Interviewer: What is the target?

Designer: A bacterial BFN domain-containing protein, possibly just one domain of it. The site combines a helical surface rich in hydrophobic side chains with neighbouring strands and loops.

Interviewer: Here is the target sequence: MIEVELSSVRVDLRSNTPLILLREVQEPHRSLPIFIGGPEATAIAMAQRGYEAPRPLTHDLAVDMVRALGASIDRVVVVDLRDSTYYADIHLTSGSGNFVVSARPSDAVALAIRVSAPLFVNDELIAKEGVVVQDEEVYDEIVESPNEDPAVLDEFREFLDNINPDDFA

And the starting binder, a 77-residue minibinder: HKTKEEKLAELEIEKKMMLSKMGDDLNHLISMFNEVEKTGDVVIFSEFTFDWFEFKKTLPQQQKRFDEKFKEIEEEQ

Co-folded model of the target and the binder:
């Protein structure tokens, strides 16, 4: 397992889809790009920014439930890529033993950030799928996009191309 | 007391006010869209996505509402 850090959560400009970059903490600093959903991307970004909601958001509540059971999140590991879907394991420790919970990397990272748990990626996975990113603005050529519905940004651009601005004057 | 002509004129003003408000909403959407394209900010993207969904739903509802109101007044005896 290779230790990584969350280096970026952003909208990928080529695919118009949110992604995270998990970057090796040691040389060669390869990054694993993972496309994620909008709500999960927002949860991650809010945690990075230190945002504290008046009431716990979903990922805050999940951490609260783990703690209420007397457990802790030890680490998160991105373990596999199957059929264009990344898999993560959340490692928990409690007085009654150790547990592993399978999760989306987005949710696993959102939890890990909230408790400052270390992040890892499987060695073979980052060797195969990892890329060296010199500038966040230029990684789009090397990041594979999922086959998804048209991005909301493309939809809006098309709407703008087809309207008459005078209709709203 | 109001004539049909007066009712139509008032409805035209109301429609123009609604379209102006939606134009303001559209300008806000454009601002958020441009910021996302510039920065990739996921929080702005989330806000944009929600507001865009509401705009897409609201515009045809308002167009239909006014079309029906105009038809009702024009068909008055």
């Amino acid at each position: 397992m290779i230790e990584v850090e969350l280096s970026s959560v952003r909208v990928d400009l080529r695919s118009n889809t949110p992604l995270i970059l998990l970057r090796e903490v040691q040389e060669p600093h390869r990054s694993l790009p993972i496309f994620i959903g909008g709500p999960e991307a927002t949860a991650i970004a809010m945690a990075q920014r230190g945002y504290e909601a008046p009431r716990p958001l979903t990922h805050d509540l999940a951490v609260d439930m783990v703690r209420a059971l007397g457990a802790s999140i030890d680490r998160v590991v991105v373990v596999d890529l199957r059929d264009s879907t990344y898999y993560a394991d959340i490692h928990l420790t409690s007085g009654s033993g150790n547990f592993v919970v399978s999760a989306r990397p987005s949710d696993a990272v959102a939890l890990a950030i909230r408790v400052s748990a270390p992040l890892f990626v499987n060695d073979e996975l980052i060797a195969k799928e990892g890329v060296v990113v010199q500038d966040e603005e230029v990684y789009d050529e090397i990041v594979e996009s999922p086959n998804e519905d048209p991005a909301v940004l493309d939809e809006f651009r098309e709407f703008l191309d087809n309207i008459n601005p005078d209709d709203f004057a | 007391h109001k004539t049909k002509e007066e009712k139509l004129a008032e409805l035209e003003i109301e429609k123009k006010m609604m379209l102006s408000k939606m134009g303001d909403d559209l300008n806000h959407l454009i601002s958020m869209f441009n910021e996302v394209e510039k920065t990739g900010d996921v929080v702005i993207f989330s806000e944009f996505t929600f507001d865009w969904f509401e705009f897409k739903k609201t515009l045809p509802q308002q167009q239909k509402r006014f079309d029906e109101k105009f038809k009702e007044i024009e068909e008055e005896q």

Designer: The structures are computed, so every effect on binding is a prediction too.

Interviewer: Is the binder worse with tyrosine in place of its Leu29?

Designer: Yes, it is predicted to bind worse. Leu29 rests against target Phe156, whereas the tyrosine candidate cannot be placed reliably. The larger ring may not fit.

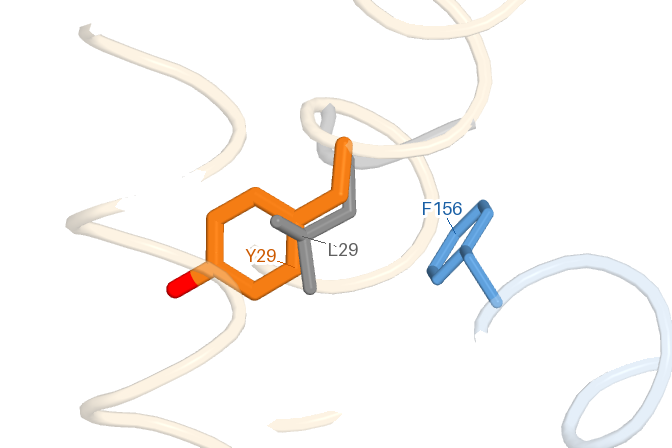
Tyrosine in place of Leu29 near Phe156, with the old side chain gray, the new orange and target residues blue. Here and below, any dashes link polar atoms that lie close in one sampled model; the description keeps to bonds found in a majority of the models.

Interviewer: Evaluate proline in place of Val42, serine in place of Glu54 and phenylalanine in place of Gln61.

Designer: This candidate probably far outperforms the start and becomes the running best. The binder shifts, losing its backbone hydrogen bond to target Val11 and salt bridge to Arg49. Position 42 leaves target Val9, Arg10 and Ala41 and only grazes Tyr51 and Glu148. Two previously idle positions engage: Ser54 hydrogen-bonds to target Asn16, and Phe61 lies against target Leu13, Arg14 and Glu137. Credit cannot be divided among the three.

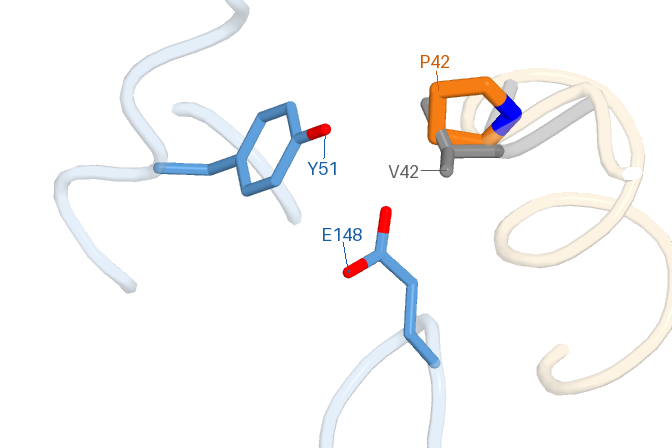
Proline in place of Val42 near target Tyr51 and Glu148, with the old binder laid onto the new pose.

Interviewer: Is the interaction reinforced by glutamate in place of Phe61?

Designer: No, likely badly undermined. Of the ring's target partners, glutamate keeps only Leu13. It offers less nonpolar surface, and Glu137 may repel it.

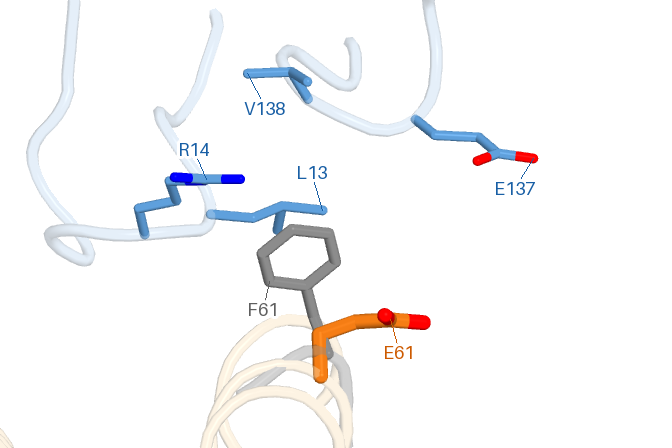
Glutamate in place of Phe61, with target Leu13, Arg14 and Glu137.

Interviewer: With lysine in place of Trp52, histidine in place of Phe53 and tryptophan in place of Gln62, does it hold differently?

Designer: Yes, it is predicted to lose much of its hold. Lys52 forms a salt bridge with target Glu155 but loses Phe159. His53 trades target Glu144 and Val152 for Ile142 and hydrogen bonds to Asp140 and Glu141. Trp62 drops the bond to target Arg14's backbone. The new polar contacts may not repay the lost aromatic packing.

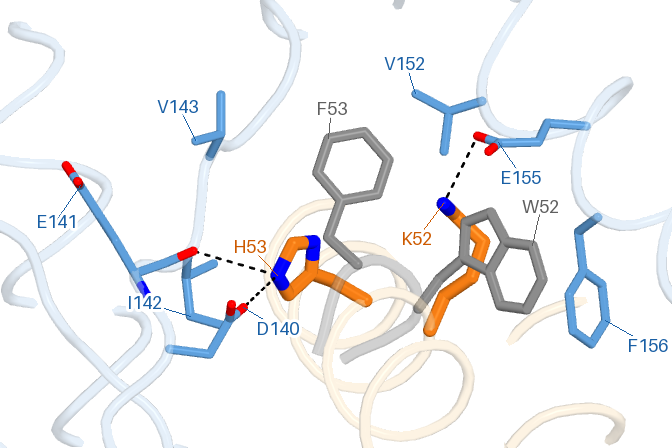
Lysine in place of Trp52 and histidine in place of Phe53, with target Asp140, Val152, Glu155 and Phe156.

Interviewer: Is it worse with asparagine in place of Gln62?

Designer: No, it is predicted to bind better, and becomes the running best. The shorter amide still bonds to target Leu13's backbone and touches Arg14, but loses the bond to Arg14's backbone. Binder Phe50 gains target Val11. These contacts don't clearly explain the improvement.

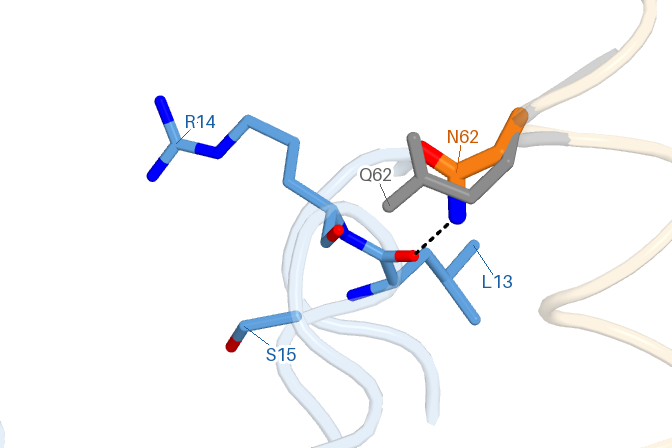
Asparagine in place of Gln62, with target Leu13, Arg14 and Ser15.

Interviewer: Evaluate histidine in place of Ser46 and serine in place of Thr58.

Designer: The pair probably outperforms the running best and is carried forward. Ser46 hardly reaches the target, while histidine meets Met46, Tyr51 and Glu148 and hydrogen-bonds to Glu144, plausibly filling a gap. Position 58 moves its hydrogen bond from target Asn16 to Leu13's backbone, and binder Asn62 regains Arg14's backbone. Either substitution could be responsible.

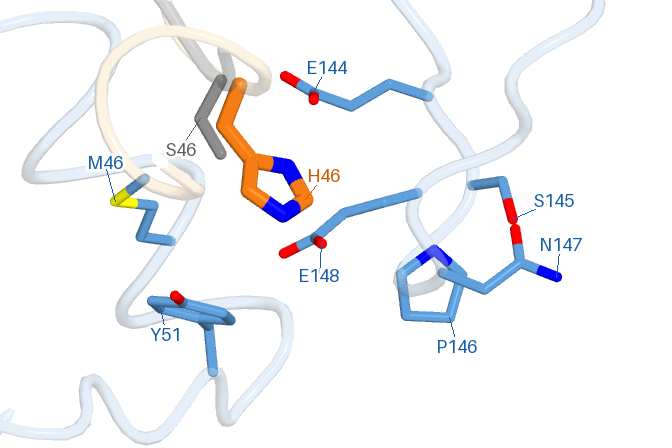
Histidine in place of Ser46, with target Met46, Tyr51, Glu144 and Glu148.

Interviewer: Do phenylalanine in place of Met22 and threonine in place of Phe55 reinforce the interaction?

Designer: No, they likely undermine it. Position 22 keeps target Phe168, but threonine gives up Phe159 and Phe168 and merely brushes Asn16. Binder Leu26 also loses Phe168, so thinner hydrophobic cover may be the cost.

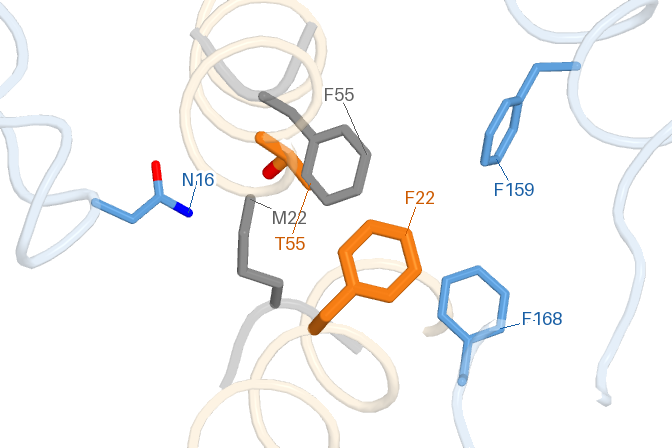
Phenylalanine in place of Met22 and threonine in place of Phe55, with target Asn16, Phe159 and Phe168.

Interviewer: Does the hold change with leucine in place of Asn27, isoleucine in place of Leu29 and leucine in place of Phe33?

Designer: Not really; the prediction is about the same, so the running best stays. Position 27 makes no lasting contact either way. Ile29 keeps target Phe156, and Leu33 keeps Leu153, Phe156 and Arg157, suggesting aliphatic side chains suffice here.

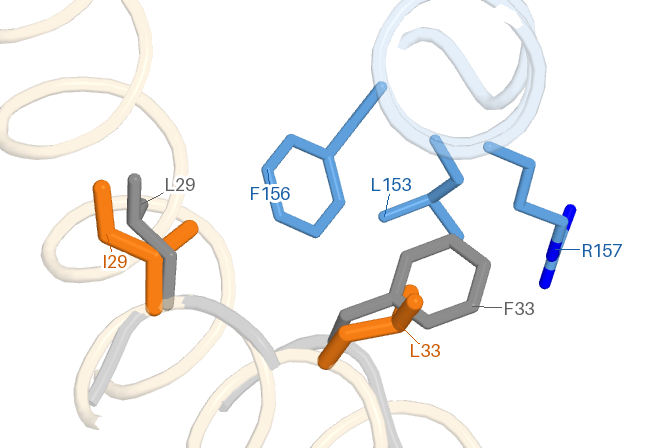
Leucine in place of Phe33 and isoleucine in place of Leu29, with target Leu153, Phe156 and Arg157.

Interviewer: Is it worse with phenylalanine in place of Met22, glutamine in place of Glu47 and threonine in place of Phe55?

Designer: Yes, it is expected to bind worse. Phe22 and Gln47 keep target Phe168 and Thr42, respectively. Thr55 hydrogen-bonds to target Asn16 but again abandons both phenylalanines. Binder Arg65 also nears target Arg14, which may add repulsion.

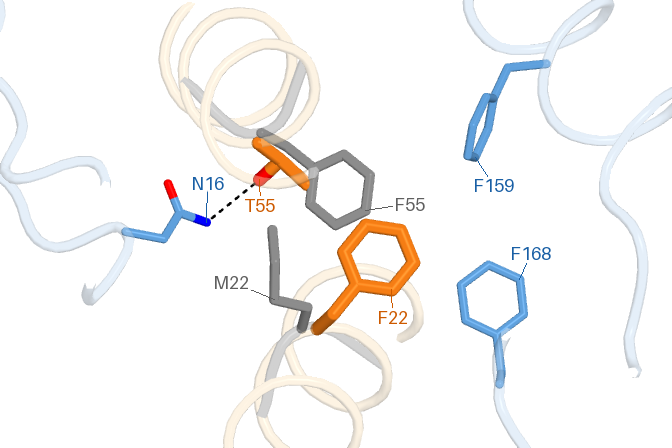
Threonine in place of Phe55 and phenylalanine in place of Met22, with target Asn16, Phe159 and Phe168.

Interviewer: Evaluate isoleucine in place of Leu29, leucine in place of Phe33 and serine in place of Thr49.

Designer: That probably matches the running best, which stays. Positions 29 and 33 again keep their partners. Serine, like threonine, only skims target Glu144 and Val152, so little seems at stake there.

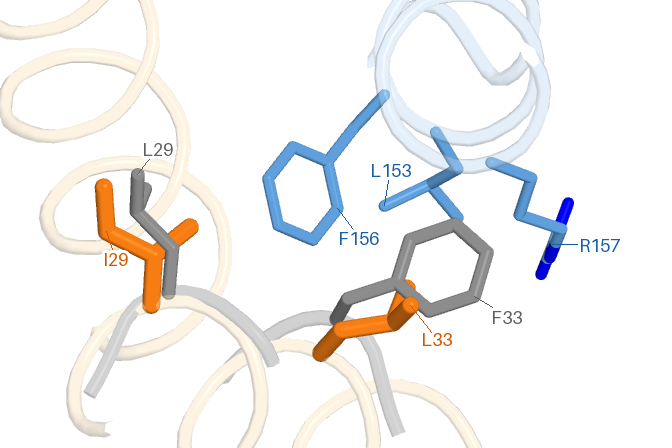
Leucine in place of Phe33 and isoleucine in place of Leu29, beside target Leu153, Phe156 and Arg157.

Interviewer: Is the interaction reinforced by phenylalanine in place of Leu26, asparagine in place of Phe53 and asparagine in place of Phe55?

Designer: No, likely severely undermined, and no dependable pose emerges. The original residues cover target Val152, Phe156, Phe159 and Phe168, among others. Losing two rings while enlarging position 26 may disrupt that packing, though no single culprit is isolated.

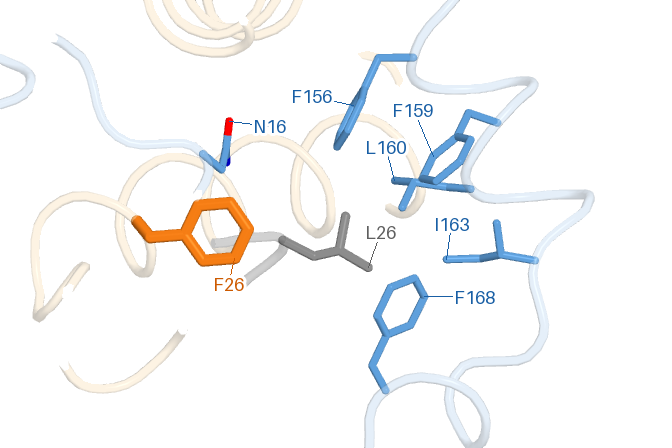
Phenylalanine in place of Leu26 near target Phe156 and Phe168, with the variant laid onto the earlier pose.

Interviewer: With leucine in place of Ser54 alone, does it hold differently?

Designer: Yes, the predicted hold is far weaker. Leucine keeps target Val11 and adds Ile142, but cannot hydrogen-bond to Asn16. Binder Phe50 loses target Val11, and His46 loses Glu144 and Glu148. This spot seems to suit something small and polar.

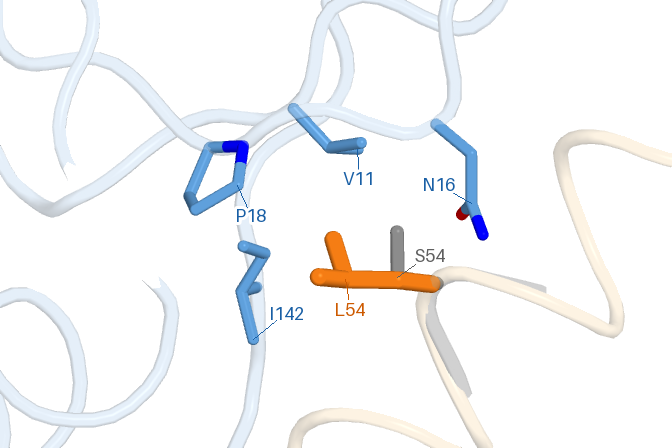
Leucine in place of Ser54, with target Val11, Asn16 and Ile142.

Interviewer: Is it worse with phenylalanine in place of Met22 and isoleucine in place of Leu29?

Designer: No, predicted binding is about the same, and neither is kept. Phe22 retains target Phe168 and adds Asn16, while Ile29 retains Phe156. Binder His46 loses target Glu144 and Glu148, perhaps offsetting any gain.

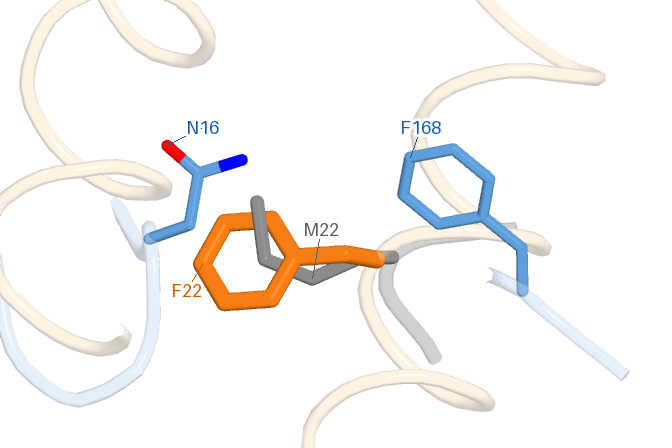
Phenylalanine in place of Met22, with target Asn16 and Phe168.

Interviewer: Evaluate alanine in place of Lys21, arginine in place of Leu26 and tyrosine in place of Phe33.

Designer: It probably falls far below the running best. Alanine loses lysine's bonds to the backbone of target Ser15 and Asn16. Arg26 keeps target Phe168 but loses Phe156, bringing charge to a hydrophobic patch. Tyr33 keeps target Leu153 and Phe156 and hydrogen-bonds to Arg157. The first two look costlier, but that is inference.

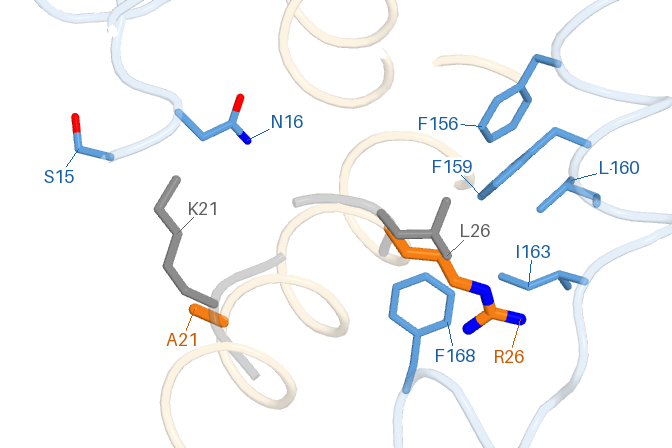
Arginine in place of Leu26 and alanine in place of Lys21, with target Ser15, Asn16, Phe156 and Phe168.

Interviewer: Do isoleucine in place of Leu29 and threonine in place of Phe55 reinforce the interaction?

Designer: No, they likely leave it about as is, and the running best stands. Ile29 keeps target Phe156. Thr55 again exchanges Phe159 and Phe168 for a bond to Asn16, while binder Leu26 picks up target Phe159, perhaps compensating. So Phe55 is not indispensable.

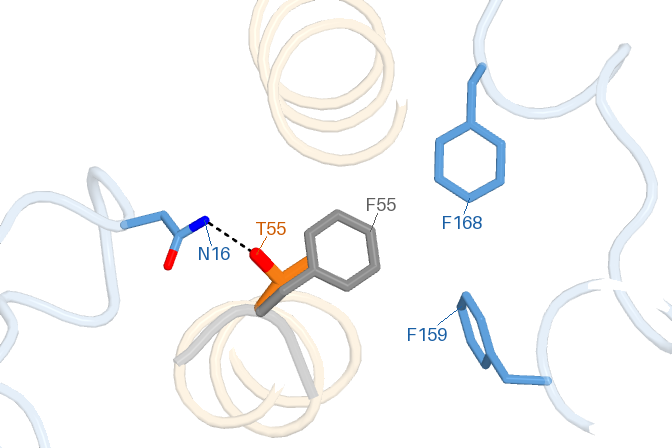
Threonine in place of Phe55, with target Asn16, Phe159 and Phe168.

Interviewer: Does the hold change with histidine in place of Met22, leucine in place of Glu47 and valine in place of Ser54?

Designer: Yes, it is predicted to weaken greatly. His22 keeps target Phe168, and Leu47 adds Ala41 to Thr42. Val54 loses both Val11 and the Asn16 bond, echoing leucine there, although the other substitutions may contribute.

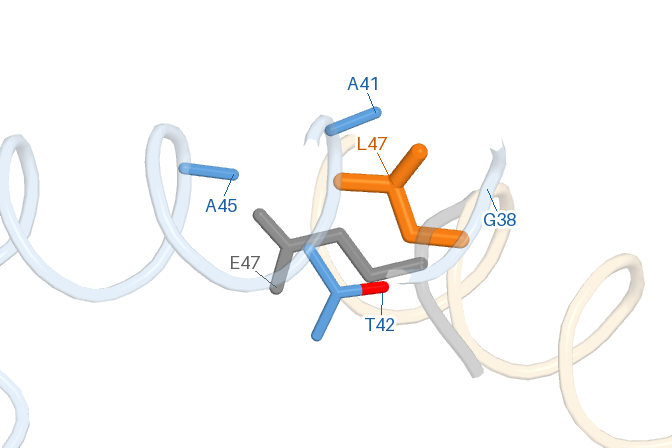
Leucine in place of Glu47 near target Ala41 and Thr42, with the old binder laid onto the new pose.

Interviewer: Which design is best overall?

Designer: The one carrying Pro42, His46, Ser54, Ser58, Phe61 and Asn62. It is predicted to bind far better than the start, with a confidently modelled interface.

Its sequence: HKTKEEKLAELEIEKKMMLSKMGDDLNHLISMFNEVEKTGDPVIFHEFTFDWFSFKKSLPFNQKRFDEKFKEIEEEQ

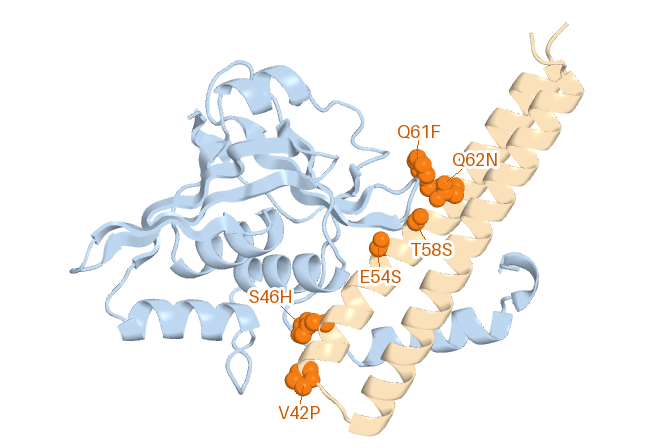
The final complex, with the target pale blue, the binder pale orange and side chains that differ from the start as orange spheres.

Interviewer: What does this target want from a binder?

Designer: The predictions favor hydrophobic cover over target Val152, Leu153, Phe156, Phe159 and Phe168, supplied by binder Leu26, Phe48, Trp52, Phe53 and their neighbours. Position 29 accepts leucine or isoleucine, and 33 phenylalanine or leucine.

Along the target's Leu13 to Asn16 stretch, they favor serine at binder position 54, an aromatic ring at 61 and asparagine at 62, with Lys21 and Ser58 bonding to the backbone. Binder His46 adds a polar ring beside target Tyr51 and Glu144.

They argue against tyrosine at binder position 29, glutamate at 61, hydrophobic bulk at 54, and pairing Phe22 with Thr55. Less certainly, since those substitutions come in groups, they discourage polar or charged replacements at 26, 52 and 53.